Side-chain preferences of a minibinder against a Pseudomonas JAB domain-containing protein

The starting design was a helical minibinder of 70 residues that lay with its first helix against a JAB domain-containing protein from Pseudomonas. All structures and outcomes described here were predicted by computation, and none was measured.

Target sequence: MFLIPPGDLSTPELERELLHPVRIDGPCASGRPLRTVRVQRQLDVARELLLRRLKPQLRGESALNTPQKLCEWLKLHCAGLEHEVFLVLYLNLRGQLIDVERMFRGGLRSTQVSTREIVKAALAHNAAAVIVAHNHPGGDPLPSSADHSLTITLDAALNVCDIRLFDHFLIAGDRIVSFAEQHWL

Starting design: SSKFAGYKKRVLEFQLKNSKQFSKEAILNAFESFAKENNQEEKMKEIIYLIKKGDYEKALKLFRERFLNQ

A model of the two together, with the target as the first chain:
């Protein structure tokens, strides 16, 4: 059974599904029990609704003033994910959020994480600052050497373009680790 | 104080570099709050003075030297 990803559903469609769960019959590709798949679908729907409710608060409040809310949003975004995702937040000259972009690492996805792609997108958004984040589904709070290399390269490339990299956040389960706080940036 | 200090230092730098985008009062409040939260009022004192005088170029240079090791 094919289900439209919650991110591709309208808010009314998400609300309808939350109130009237779509019946999922038969095993999914993951081989997990049907009860687990049904519960996970409802959690994914609810998470998307919460993310949409919270995102305007990030846009209405500058990232400068609300790092706590940003971190809460990032943790919610990554909650329950079983693969790594890379998030790029583009900010204007007043530090207000323009947009959030999701990129993938080492997958078959259309947009792969790279310094070049991030710089291209930052310029296209007319960003004055960028925040990046990624998750470790297994909960490991230590960045890889590749994470460090990407961050250093990205900071340098953005700086040449007069775009400030504010931080790189690593979401490791319940924890969030700041590269800037750890002096890795 | 502690968890977001690194992030906030980069934000404070950004505010000074882009001072035309912010009121003097907003910049002062951000710098004063950071200094108080991190118990660094004395270290920040000259920078705050320069901001009050509108000398954002000198404030930025001194902030980078004292807080960003630049």
């Amino acid at each position: 059974m094919f289900l439209i990803p919650p991110g591709d559903l309208s808010t009314p469609e998400l609300e309808r599904e939350l109130l009237h769960p779509v019946r999922i019959d038969g095993p999914c590709a993951s081989g997990r029990p049907l009860r687990t798949v049904r519960v996970q679908r409802q959690l994914d729907v609810a998470r998307e609704l919460l993310l949409r409710r919270l995102k305007p608060q990030l846009r209405g409040e500058s990232a400068l003033n609300t790092p706590q809310k940003l971190c809460e949003w990032l943790k919610l975004h990554c909650a329950g994910l079983e693969h790594e995702v890379f998030l790029v937040l583009y900010l204007n000259l007043r530090g207000q959020l323009i947009d959030v972009e999701r990129m993938f690492r080492g997958g078959l996805r259309s947009t792969q994480v790279s310094t070049r792609e991030i710089v291209k997108a930052a310029l296209a958004h007319n960003a004055a600052a960028v925040i990046v984040a990624h998750n470790h589904p297994g909960g490991d709070p230590l960045p890889s050497s590749a994470d460090h290399s990407l961050t250093i390269t990205l900071d340098a490339a953005l700086n040449v373009c007069d775009i400030r990299l504010f931080d790189h956040f690593l979401i490791a389960g319940d924890r969030i680790v700041s590269f800037a706080e750890q002096h890795w940036l | 104080s502690s968890k977001f200090a690194g992030y906030k230092k980069r934000v404070l730098e950004f505010q000074l570099k882009n001072s035309k985008q912010f009121s003097k009062e907003a910049i002062l409040n951000a710098f004063e709050s950071f200094a108080k939260e991190n118990n660094q009022e004395e270290k920040m004192k000259e920078i705050i003075y320069l901001i009050k005088k509108g000398d954002y170029e000198k404030a930025l240079k001194l902030f980078r030297e004292r807080f960003l090791n630049q």

Near the binder's amino terminus, Phe4 rested on target Pro67, Gln68 and Cys71, while Ala5 and Gly6 made backbone hydrogen bonds to target Glu181. Along the first helix, Tyr7, Val11 and Phe14 covered a largely hydrophobic surface around target Phe166, and Arg10 and Lys17 formed salt bridges with target Asp155 and Asp162, respectively. Gln21 and Phe22 extended the interface to target Leu93, Leu64 and Arg94. Each subsequent design was made from, and compared with, the best one so far, termed the parent.

The double mutation p.Lys3Leu/p.Glu25Asp strengthened the modelled interaction. In the binder's opening loop, Lys3 had only grazed target Ile176 and Glu181, and leucine was similarly peripheral, also brushing Ser178. Position 25, in the second helix, had no persistent target contact with either side chain. Binder Phe4, however, now reached target Phe169. That added aromatic packing may have helped, but the gain could not be assigned to either mutation alone. Both were carried forward in the new parent.

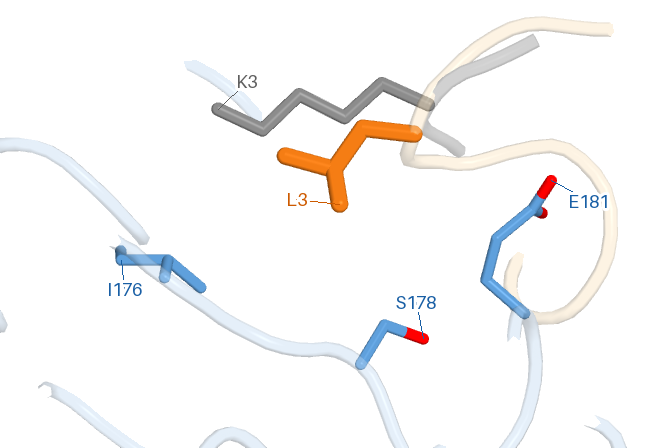
Binder p.Lys3Leu beside target Ile176, Ser178 and Glu181, with the old side chain in gray, the new one in orange and target residues in blue. Throughout, dashed lines are the polar contacts of just the one model drawn; some don't hold up in repeat predictions, and the text doesn't count them.

With p.Arg10Lys, the modelled interaction became weaker. From the first helix, arginine had paired with target Asp155, hydrogen bonded to the backbone of Leu165 and lain against Phe166 and Leu185. Lysine kept the nonpolar contacts but neither polar one. Positive charge alone therefore seemed insufficient, probably because the shorter lysine lacks the broad guanidinium group that can engage a carboxylate and a backbone carbonyl together. The parent was retained.

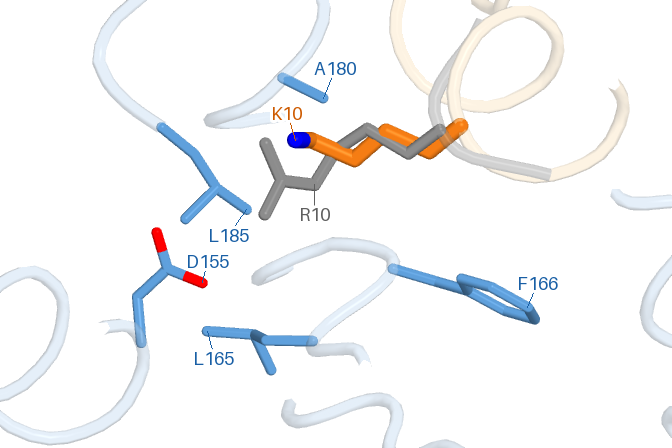
Binder p.Arg10Lys with target Asp155, Leu165, Phe166, Ala180 and Leu185.

The mutation p.Ser33Asn gave a stronger modelled interaction. Neither serine nor asparagine at this second-helix position held a contact with the target, and the differences lay elsewhere. Binder Phe14 gained target Leu64 and binder Asn18 settled against Leu93, while packing was lost between Arg10 and target Phe166, Phe14 and target Ala129, and Gln15 and target Leu64. A small adjustment in how the binder sat was possible, though the contacts offered no direct explanation. This design became the parent, carrying Asn33 along with Leu3 and Asp25.

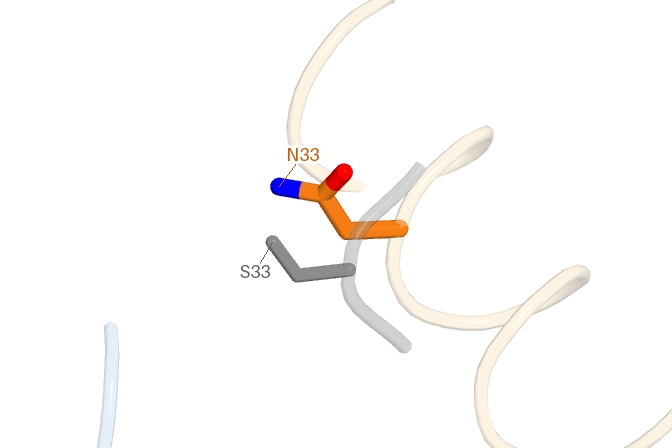
Binder p.Ser33Asn, with no target residue near enough to be drawn.

After p.Phe22Glu, the modelled interaction was much weaker. In the parent, Phe22 projected from the loop after the first helix onto target Leu64 and Leu93. Glutamate left both leucines and only skimmed target Arg94, without forming a salt bridge. Binder Tyr7 also shifted, exchanging its hydrogen bond to the target Ala63 backbone for one to Leu64 and losing Ile131 and Asp167. A carboxylate was apparently a poor replacement for a ring on this hydrophobic patch, and it was not kept.

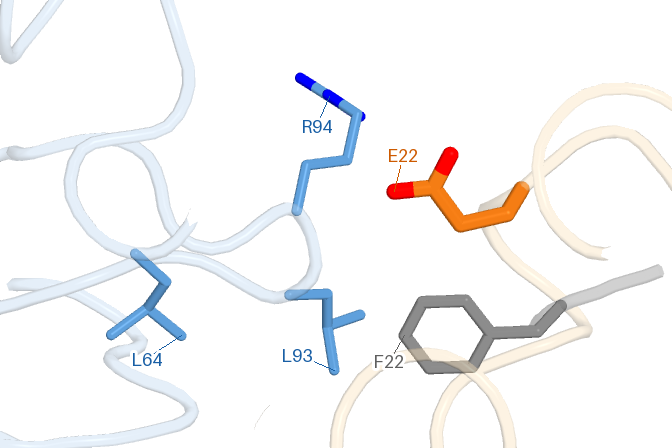
Binder p.Phe22Glu with target Leu64, Leu93 and Arg94.

Adding a hydroxyl group through p.Phe14Tyr weakened the modelled interaction. Phe14, in the first helix, had nestled among target Leu64, Leu93, Ala128, Arg164 and Phe166. Tyrosine hydrogen bonded to the Leu93 backbone but no longer packed against that residue or Ala128, and binder Asn18 also lost Leu93. The site appeared to suit a wholly nonpolar ring, with the new bond failing to repay the lost packing. Phenylalanine was retained.

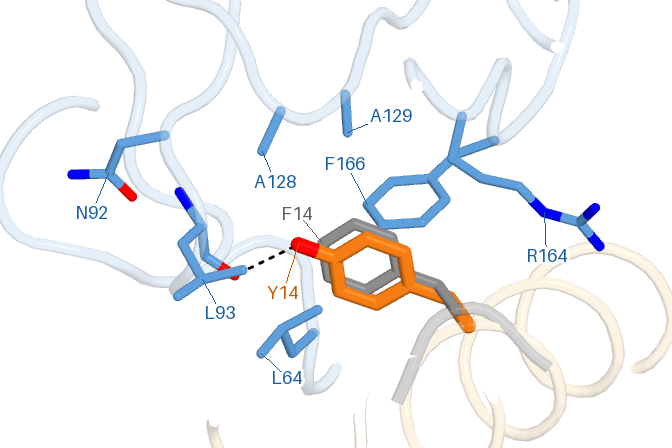
Binder p.Phe14Tyr among target Leu64, Leu93, Ala128, Arg164 and Phe166.

The pair p.Arg10Met/p.Val11Trp made the modelled interaction far weaker. Methionine lay against target Arg164 and Phe166 but could not reproduce the Asp155 salt bridge or the bonds that arginine made in this parent to the Leu165 and Phe166 backbone. Next along the helix, Val11 had fitted against target Leu64 and Phe166; tryptophan kept Leu64 but turned to Asn65, with which it formed a hydrogen bond. Binder Phe14 lost target Arg164, and Phe22 lost target Leu64. Both the missing polar contacts and the added bulk may have contributed, and the pair was discarded without their effects being separated.

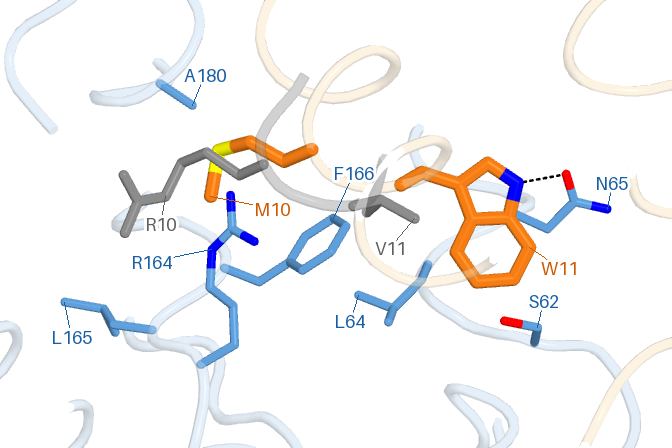
Binder p.Arg10Met/p.Val11Trp with target Leu64, Asn65, Arg164, Leu165 and Phe166.

A large weakening of the modelled interaction followed p.Arg10Tyr. The ring packed against target Arg164, Phe166, Ala180 and Leu185, and the residue hydrogen bonded to the Leu185 backbone. The Asp155 salt bridge and the original backbone bonds were gone, however, and binder Val11 lost target Phe166. As with lysine, packing seemed unable to substitute for the polar contacts of arginine, which stayed in the parent.

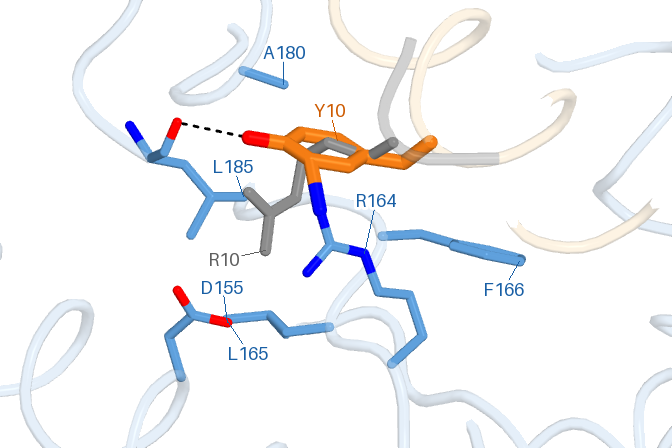
Binder p.Arg10Tyr with target Asp155, Arg164, Leu165, Phe166, Ala180 and Leu185.

Under p.Phe14Met, the modelled interaction weakened sharply. The binder could not be placed on the target with confidence, so no methionine contacts could be described. Methionine is hydrophobic but flexible, and it plausibly lacked the flat, rigid surface with which phenylalanine had spanned target Leu64, Leu93 and Phe166. The parent was unchanged.

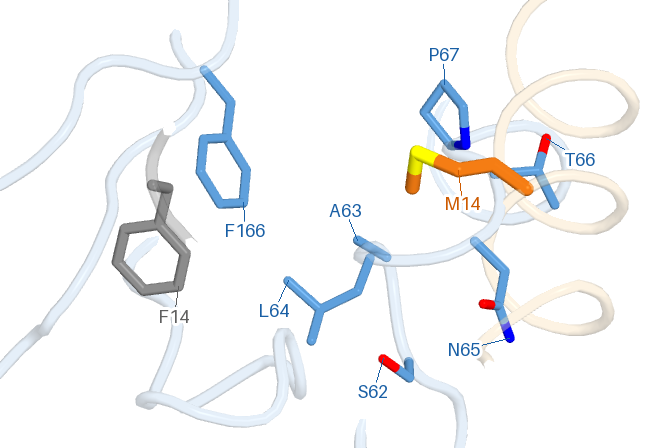
Binder p.Phe14Met, with the variant laid onto the parent's pose near target Ala63, Leu64, Asn65 and Phe166.

The design bearing p.Glu13Tyr had a much weaker modelled interaction. Glu13, in the first helix, had made only glancing contact with target Arg164, whereas tyrosine packed against it. Binder Arg10 lost its bond to the target Phe166 backbone while gaining packing there, and Asn18 lost target Leu93. Removing a negative charge near the target arginine may have been costly, but these modest shifts did not fully explain so large an effect. Glutamate was kept.

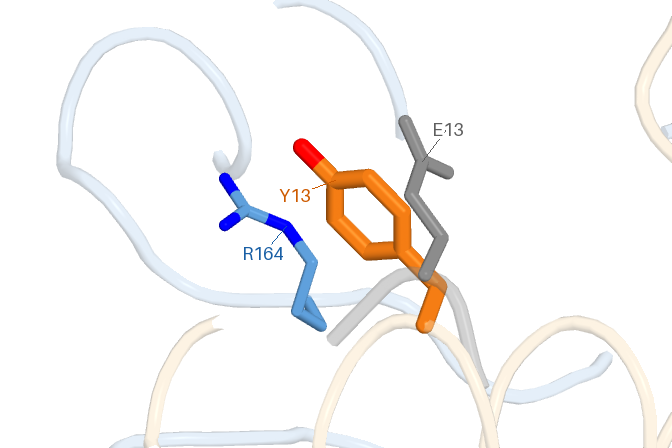
Binder p.Glu13Tyr beside target Arg164.

Introducing p.Ala5Tyr left the modelled interaction substantially weaker. At the start of the first helix, Ala5 had made a backbone hydrogen bond to target Glu181, a residue that tyrosine scarcely reached. Binder Leu3 moved onto target Ile176 and Ser178, while Phe14 lost target Leu64. Although the lost bond belonged to the backbone, a bulky side chain could have disturbed the close approach that it required. The mutation was dropped.

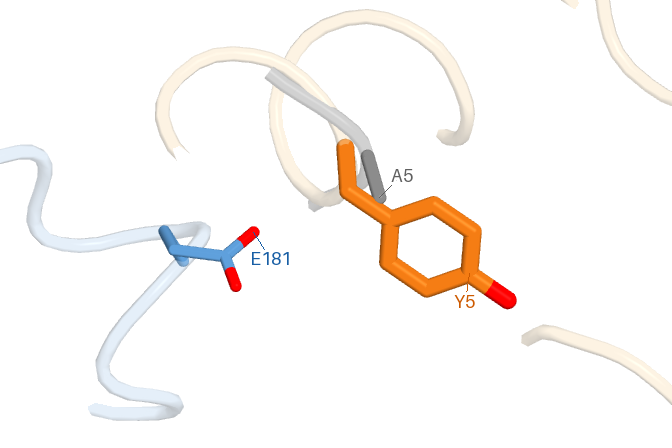
Binder p.Ala5Tyr beside target Glu181.

For p.Tyr7His/p.Glu13Gly, the modelled interaction was far weaker. The binder adopted a different pose, in which neither new residue held a target contact. Tyr7 had hydrogen bonded to the target Ala63 backbone and packed against Ala63, Pro67, Ile131, Phe166, Asp167 and Phe169. The smaller, more polar histidine may have failed to fill this site, while glycine, replacing the glutamate near target Arg164, may have loosened the helix. Neither mutation could be blamed individually, and neither was adopted.

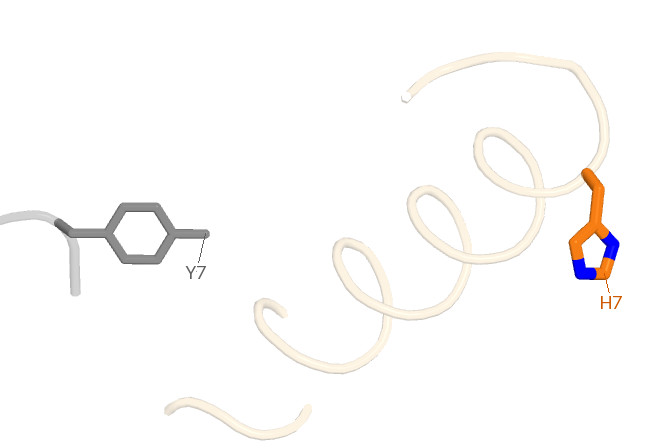
Binder p.Tyr7His, with the old binder laid onto the new pose and no target residue near enough to be drawn.

Combining p.Arg10Ala/p.Phe14Leu greatly weakened the modelled interaction, and no reliable placement of the binder emerged. Alanine removed the group that had paired with target Asp155, and leucine removed the ring that had lain between target Leu64 and Leu93. The result agreed with the single mutations at both positions, although it did not reveal the share of each. The parent stood.

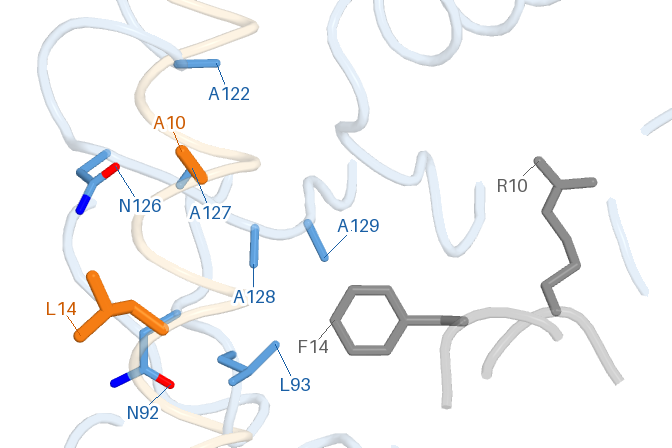
Binder p.Arg10Ala/p.Phe14Leu, with the variant laid onto the parent's pose near target Asn92, Leu93, Ala128 and Ala129.

The modelled interaction became much weaker with p.Phe22Val. Valine preserved the nonpolar character of this loop position but made no lasting contact with target Leu64, Leu93 or any other residue. Taken with the glutamate result, this suggested that the position needed reach as well as hydrophobicity. Phe22 remained.

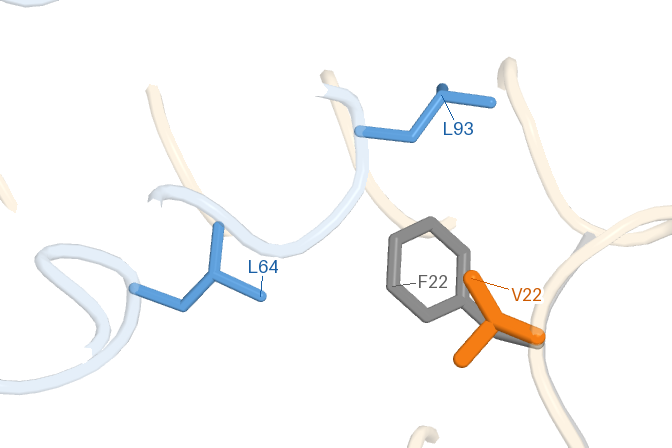
Binder p.Phe22Val with target Leu64 and Leu93.

The mutations p.Tyr7Trp/p.Glu57Lys together produced a weaker modelled interaction. Tryptophan kept target Pro67, Phe166 and Phe169 and added Leu64 and Leu70, but lost Ala63, Ile131 and Asp167, with the hydrogen bond moving from the Ala63 backbone to that of Leu64. The backbone bond to target Glu181 passed from binder Ala5 to Trp7, and Arg10 exchanged target Asp155 for salt bridges with Asp167 and Glu181. Position 57, in the fourth helix, stayed clear of the target. The larger ring probably drove the rearrangement, though an effect of the charge reversal could not be excluded. Both mutations were set aside.

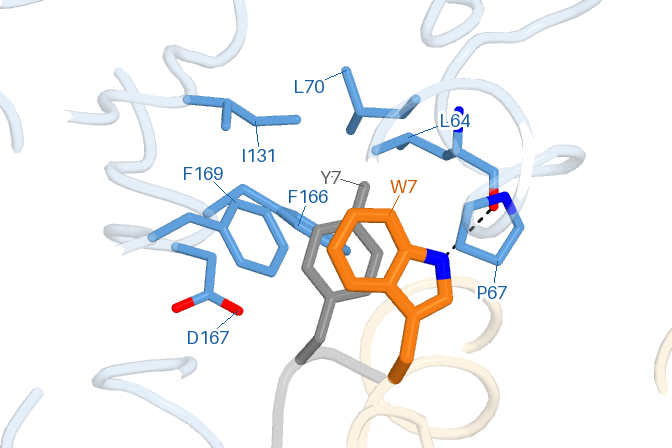
Binder p.Tyr7Trp with target Leu64, Pro67, Leu70, Ile131, Phe166, Asp167 and Phe169.

With p.Gln21Lys, the modelled interaction was essentially unchanged. Both residues leaned on target Leu93 from the end of the first helix, presumably through their methylene groups, which would leave the polar tip free to vary. The parent kept its glutamine.

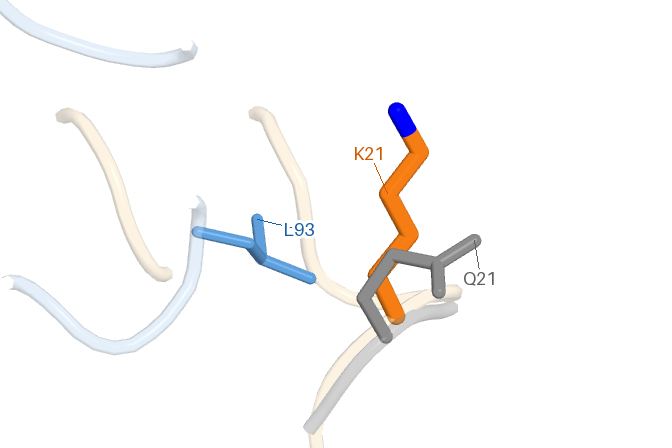
Binder p.Gln21Lys beside target Leu93.

The best design overall was therefore p.Lys3Leu/p.Glu25Asp/p.Ser33Asn. Its interface was predicted with confidence and its modelled interaction was stronger than that of the starting design, although none of the mutated residues made a substantial target contact.

Final design: SSLFAGYKKRVLEFQLKNSKQFSKDAILNAFENFAKENNQEEKMKEIIYLIKKGDYEKALKLFRERFLNQ

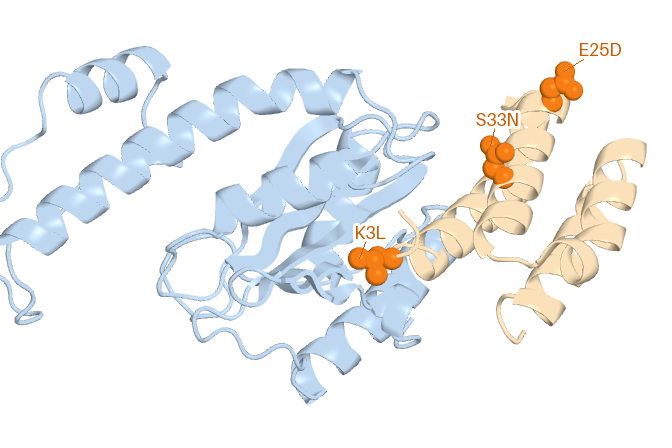
The whole final complex, with the target in pale blue, the binder in pale orange and the side chains that differ from the start as orange spheres.

Against this target, the predictions favored a helix presenting arginine at position 10, to engage target Asp155 and the Leu165 and Phe166 backbone, and phenylalanine at position 14, to fill the site bordered by target Leu64, Leu93, Ala128 and Phe166. They also favored a large hydrophobic side chain such as phenylalanine at position 22, over the target's leucines, and a small residue at position 5, near target Glu181. Tyrosine at position 7 and valine at position 11 were preferred on less certain evidence, having been changed only in pairs, and Phe4 packed near target Pro67 but was never varied. Position 21 accepted glutamine or lysine. The changes to avoid were trading the polar contacts of Arg10 for packing, making the phenylalanines at positions 14 and 22 smaller or more polar, and placing a bulky ring at position 5 or 13.